Biochemist: The target is an ABM domain-containing protein from Rhodobacterales, possibly a single domain of it, and the binder is a 66-residue minibinder.

Target sequence: MSVLERVRFKTIPGTNEAAFLKAAEATSIWAKQQPGFMYRTLVKDGDHWEDLVYWNNEANAKAAGEAFVRAPENAELGAMIAPDTVVMSHLPQMHEAYAKGY

Starting binder sequence: DDDEDDENKFYRMIIIFLRVFYEFKKLLKFLKKNFDDDEDDDIIEELKEDFEEFYEEMVDEALKLQ

Where do they meet?

Structural biologist: On a helical stretch of the target around F68, V69 and A75, the loop carrying I81 and V86, and neighbouring strand residues, including V7 and M88. The binder's first helix runs along this surface, while its second sits by the target's E66, V69 and R70. Every structure and every effect on binding here is computed, not measured. Each round's replacements are made in the binder and judged against the parent sequence, the best design so far.

Biochemist: Do N8→Q, V59→Y and D60→M reduce the binder's affinity for the target?

Structural biologist: Yes, predicted affinity falls sharply, so the parent stays. Q8 keeps the hydrogen bond to the target's M88 backbone, and Y59 still lies against V69 and R70. But neutral M60 only grazes R70, where D60 forms a salt bridge, and the first helix loses contacts with the target's F68, G78 and V86. The missing charge or the bulky tyrosine could be responsible.

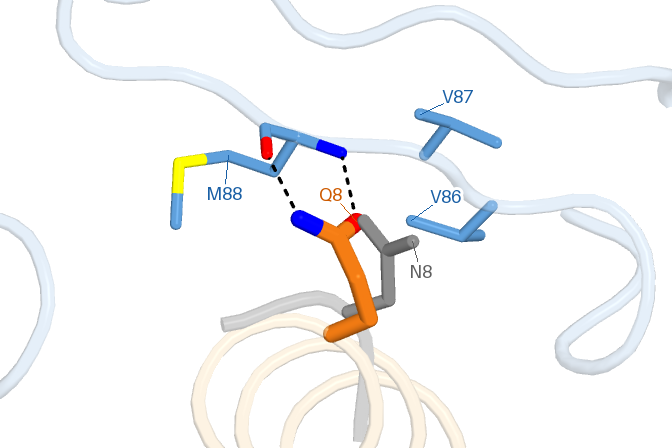
N8→Q by the target's V86, V87 and M88, with the old side chain gray, the new one orange and target residues blue. Each close-up shows one of several predicted models, with close polar atoms joined by dashes; the text counts only contacts that most of the models share.

Biochemist: How would you characterise the impact of E56→N on the bound state?

Structural biologist: The modelled bound state is stabilised, and this becomes the parent sequence. On the second helix, E56 forms a salt bridge with the target's R70, which the shorter, neutral N56 hardly reaches. Elsewhere, the binder's K25 gains a salt bridge to E76, while its F21 leaves A75. The local contacts don't explain the gain, though a small shift of the binder might.

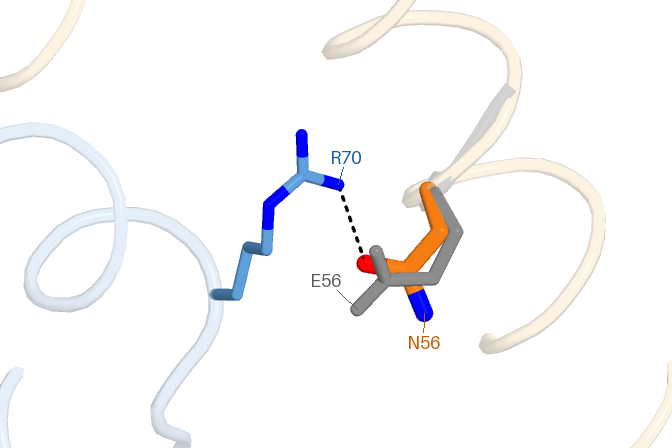
E56→N beside the target's R70.

Biochemist: Does F21→R render the binder less effective at binding?

Structural biologist: No, it is predicted to be about equally effective, and the parent stands. F21 rests on the target's P72. Arginine keeps that contact, reaches A75 and hydrogen-bonds to the R70 backbone. However, the binder's R12 and R19 lose bonds to the P83 and I81 backbones, so gains and losses may cancel.

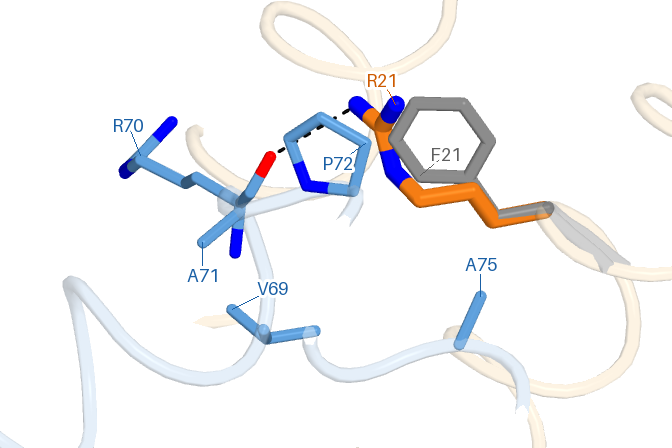
F21→R near the target's R70, P72 and A75.

Biochemist: Would D2→E, I16→L and L63→F make the binder better?

Structural biologist: Probably not; predicted binding looks unchanged, so none is kept. Neither acid at position 2 contacts the target steadily, and leucine covers the target's P83 as isoleucine does. The larger F63 touches V69 as well as E66, while the binder's R12 stops leaning on V86. These swaps largely preserve each position's chemistry.

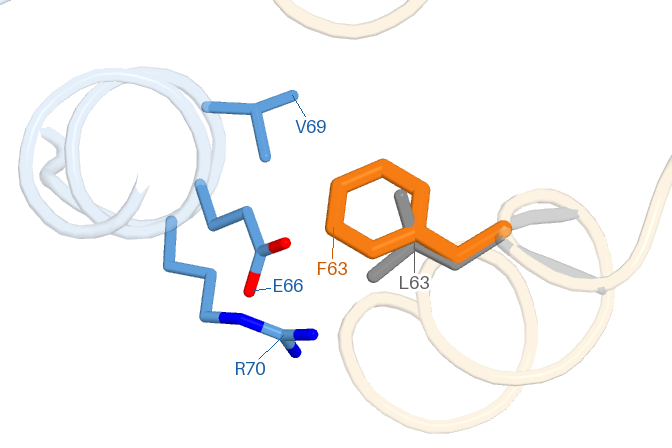
L63→F beside the target's E66, V69 and R70.

Biochemist: Does E7→D reduce affinity?

Structural biologist: No, computed affinity seems steady, and E7 stays. Glutamate lies against the target's M88 and hydrogen-bonds to H90, but also sits near the like-charged E58. The shorter aspartate only brushes M88 and H90. Perhaps relief from repulsion offsets the weaker contact.

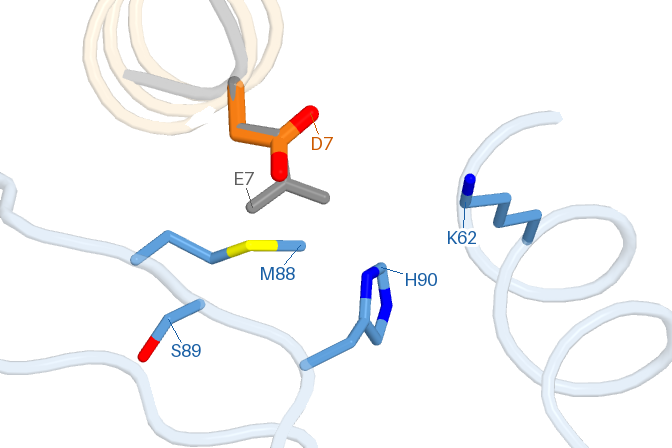
E7→D near the target's M88, S89 and H90.

Biochemist: How do N8→T, R19→I and F21→R affect the bound state?

Structural biologist: It is essentially unaltered in the prediction, so we retain the parent. T8 preserves the bond to the target's M88 backbone and adds contact with V87. I19 gives up arginine's bond to the I81 backbone but lies against A79 and P83, and R21 again bonds to the R70 backbone. These edge positions seem to accept varied chemistry.

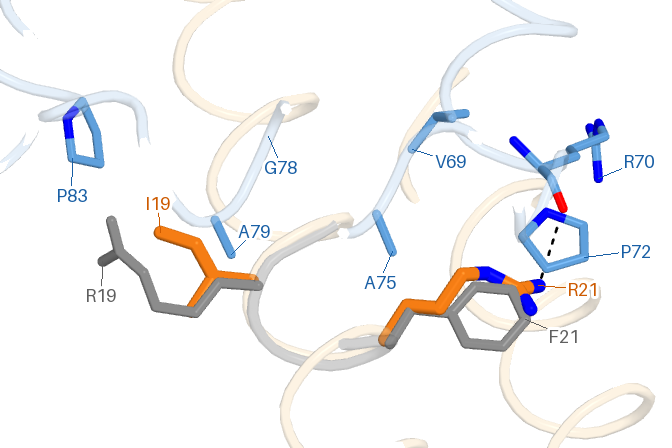
F21→R and R19→I by the target's R70, P72, A75, A79 and P83.

Biochemist: Does R12→K make the binder less effective?

Structural biologist: No, about equally effective in the model, and it is not adopted. R12 donates hydrogen bonds to the backbone of the target's P83 and V86. Lysine loses them but lies along P83, D84 and V86, which suggests those bonds are dispensable.

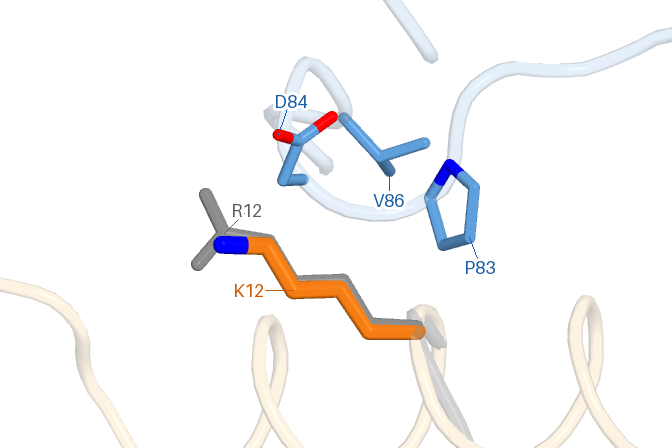
R12→K against the target's P83, D84 and V86.

Biochemist: Would I15→V be an improvement?

Structural biologist: Probably not; the prediction looks the same, so I15 remains. Isoleucine fits against the target's G78, I81 and P83. Valine, one carbon smaller, misses G78 but keeps the hydrophobic contact with I81 and P83, which appears sufficient.

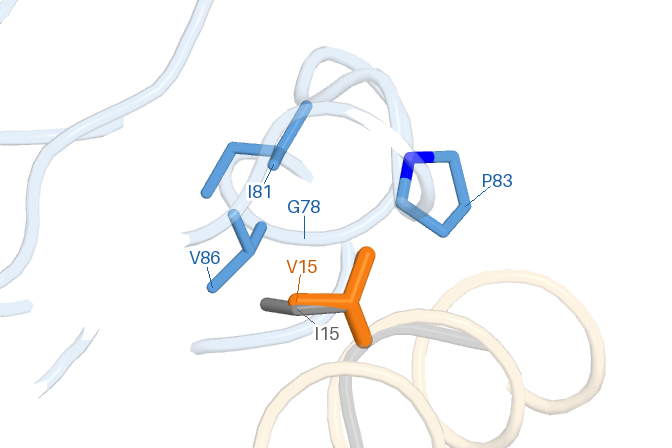
I15→V among the target's G78, I81, P83 and V86.

Biochemist: Do Y11→E, Y22→V and V59→I lower affinity?

Structural biologist: Yes, predicted affinity decreases, and they are dropped. Y11 covers a hydrophobic patch formed by the target's V7, V86 and M88. Glutamate puts a charge on that patch, close to the target's equally negative E5. V22 loses tyrosine's reach to E76, while I59 keeps valine's partners. I suspect the glutamate most, though it is not tested alone.

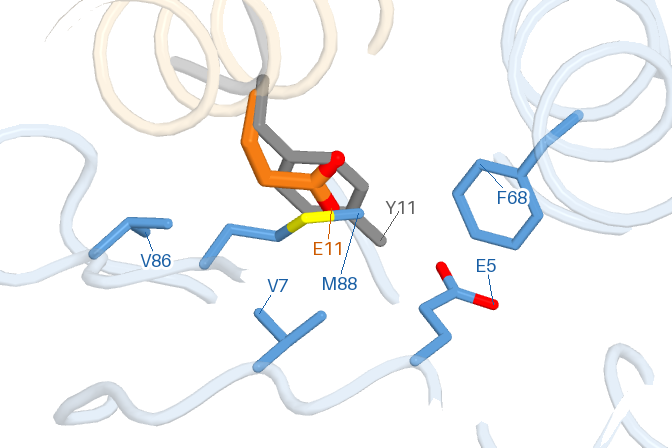
Y11→E near the target's E5, V7, V86 and M88.

Biochemist: What is the impact of R12→Q on the bound state?

Structural biologist: The computed bound state is much the same, and the parent is unchanged. Glutamine's amide makes the same backbone bonds to the target's P83 and V86, though it no longer rests against V86. Position 12 apparently does not need a positive charge.

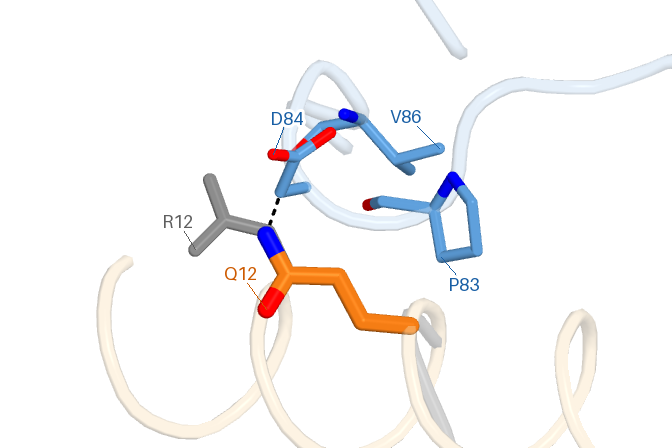
R12→Q beside the target's P83, D84 and V86.

Biochemist: Do L18→A, K25→R and L63→Q render the binder less effective?

Structural biologist: Yes, far less by prediction, so they are discarded. The binder cannot be placed reliably, leaving no new contacts to read. In the parent, L18 nestles among the target's F68, V69, N74, A75 and G78, a hollow that alanine would leave largely empty. That is a plausible cause, but K25's links to P72 and E76, and L63's contact with E66, are also at stake.

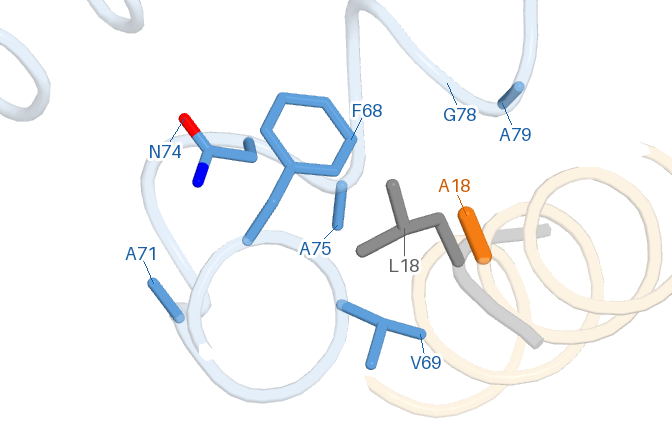
L18→A by the target's F68, V69, N74, A75 and G78.

Biochemist: Would E7→L, I15→V and Y55→K make the binder better?

Structural biologist: Probably not; predicted binding looks much worse, with no dependable docking, and the parent stays. Since V15 is tolerated alone, suspicion falls on the others or on the combination. Leucine cannot make E7's hydrogen bond to the target's H90. Lysine removes the tyrosine that bonds to the V69 backbone and may bring a positive charge near R70.

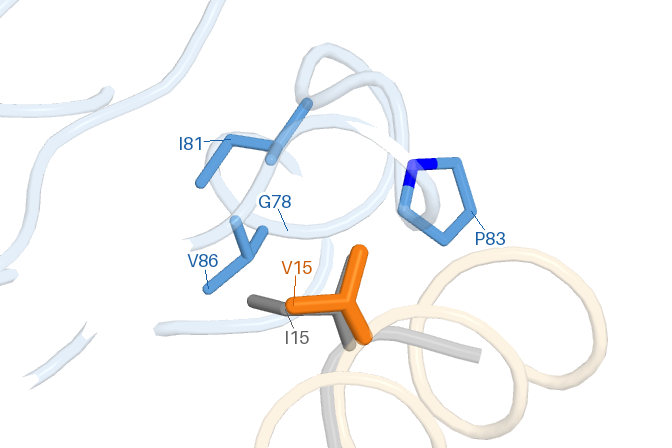
I15→V with the target's G78, I81 and P83.

Biochemist: Do L18→V, R19→K and L63→D reduce affinity?

Structural biologist: Yes, expected affinity drops steeply, and none is carried forward. Again the model finds no convincing arrangement. Valine may be too short for the hollow L18 fills, and D63 would put an acid where leucine meets the target's E66. Lysine at least keeps the charge of R19, so it seems the mildest change.

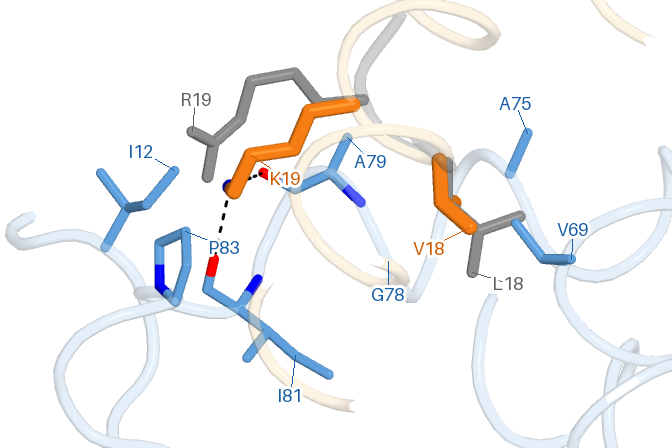
L18→V and R19→K near the target's V69, A75, G78, I81 and P83.

Biochemist: How would you characterise the bound state with L18→I, Y22→A and L63→M?

Structural biologist: Strongly destabilised in the prediction, so the parent holds. I18 keeps most of leucine's partners but misses the target's F68, and the binder's I14 and I15 lose F68 and G78. A22 retains only A75, giving up E76 and A79, while M63 still meets E66. I infer that a differently branched residue at 18, a truncated one at 22, or both, loosen the first helix's fit.

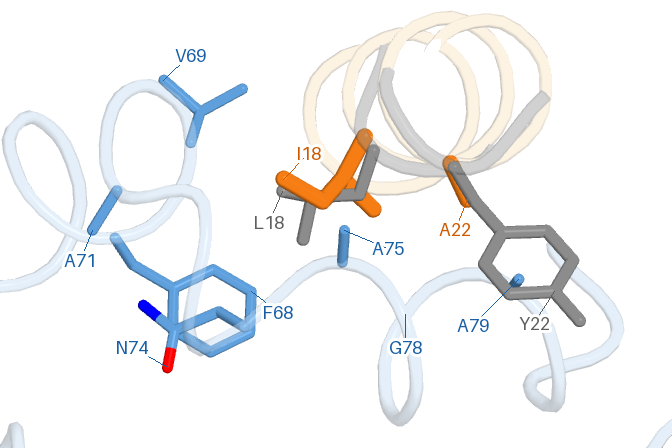
L18→I and Y22→A by the target's F68, V69, A75 and A79.

Biochemist: Do L18→I, K25→I and V59→R leave the binder less effective?

Structural biologist: Yes, far less effective as modelled, and they are set aside. The binder's position is too uncertain to assign contacts. Isoleucine at 25 cannot supply lysine's hydrogen bond to the target's P72 backbone or its salt bridge to E76. Arginine at 59 would put a positive charge by the target's R70. Either could compound a poor fit at 18.

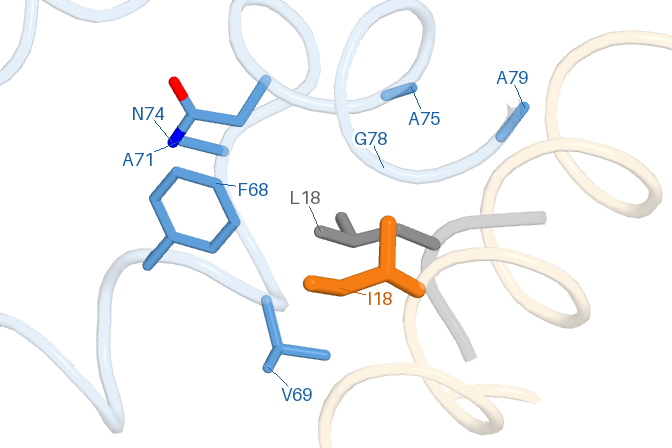
L18→I among the target's F68, V69, N74, A75 and G78.

Biochemist: Would E7→D, N8→T and Y11→M make the binder better?

Structural biologist: Probably, yes; predicted binding improves, and all three enter the parent sequence. D7 now bonds to the target's H90 and touches M88 and S89, without the close approach to E58. T8 keeps the M88 backbone bond and adds V87. Flexible, nonpolar M11 covers V7, V86 and M88, as tyrosine does, and the binder's F10 gains G65 and E66. Its R12 and R19 shed contacts with P83 and I81. This end of the helix may settle better, but D7 alone is neutral and the others are never isolated, so the credit belongs to the set.

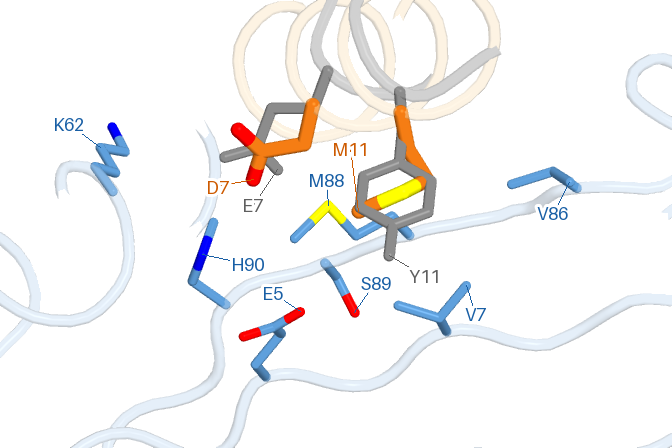
Y11→M and E7→D by the target's V7, V86, M88, S89 and H90.

Biochemist: Do R12→L, R19→K and F21→Y reduce affinity?

Structural biologist: No, predicted affinity seems steady, so the new parent stays. L12 trades the bond to the target's V86 backbone for contact with P83. K19 bonds to the backbones of G78, A79 and I81, where arginine in this parent bonds only to A79. Y21 adds A75 to its contact with P72. Extra contacts at these edges evidently need not bring a net gain.

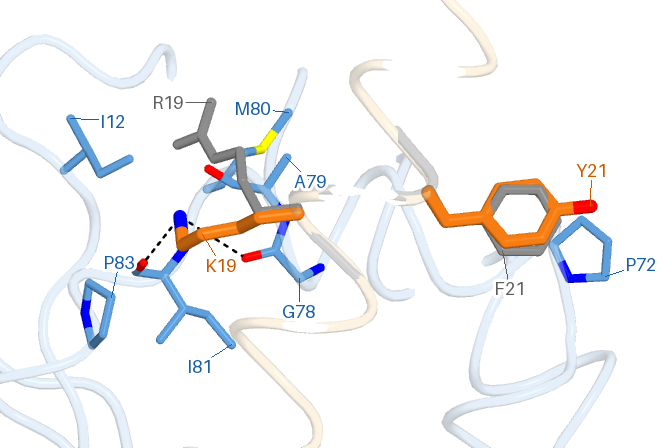
R19→K and F21→Y near the target's P72, G78, A79 and I81.

Biochemist: What does Y22→F do to the bound state?

Structural biologist: It leaves the modelled state about the same, and Y22 is retained. Phenylalanine lies across the target's A75, E76 and A79 just as tyrosine does, and the binder's Y55 and N56 gain contacts with V69 and R70. The ring seems to do the work, with the hydroxyl optional.

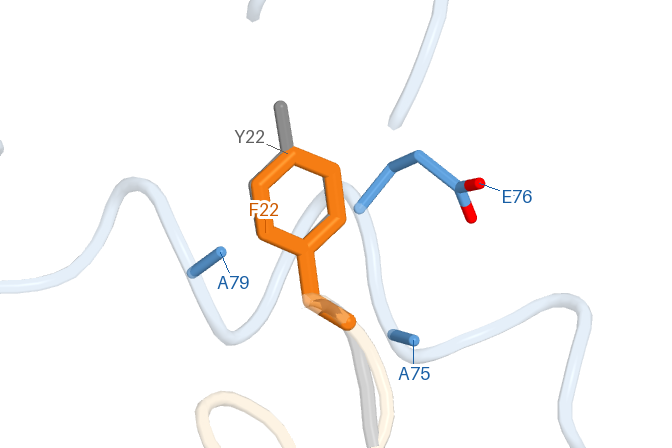
Y22→F over the target's A75, E76 and A79.

Biochemist: Which design comes out best overall?

Structural biologist: The one carrying E7→D, N8→T, Y11→M and E56→N. It is predicted to bind better than the start, with a confidently modelled interface.

Final binder sequence: DDDEDDDTKFMRMIIIFLRVFYEFKKLLKFLKKNFDDDEDDDIIEELKEDFEEFYNEMVDEALKLQ

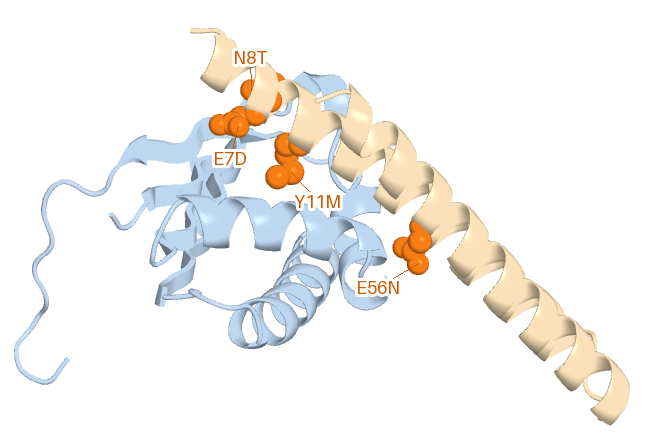
The final complex, with the target pale blue, the binder pale orange and side chains that differ from the start as orange spheres.

Biochemist: So what does this target want from a binder?

Structural biologist: The predictions favor a hydrophobic stripe along the binder's first helix. That means an uncharged residue such as methionine at 11 over the target's V7, V86 and M88, I14 and F17 by V69, isoleucine or valine at 15, leucine at 18, and an aromatic ring at 22. Every round that replaces L18 fares far worse, although always with other replacements alongside.

Around that stripe, they favor polar partners: the binder's D7 for the target's H90, T8 for the M88 backbone, and K25 for P72 and E76. On the second helix, the best design keeps Y55, a small V59 and a nonpolar L63, with D60 pairing with the target's R70 and asparagine preferred to glutamate at 56. Binder positions 12, 19 and 21 are permissive.

The likely things to avoid, all inferred from combined replacements, are shrinking or reshaping L18, trimming the ring at 22, enlarging V59, removing the polar groups at 25, 55 or 60, and placing acids beside the target's E5 or E66.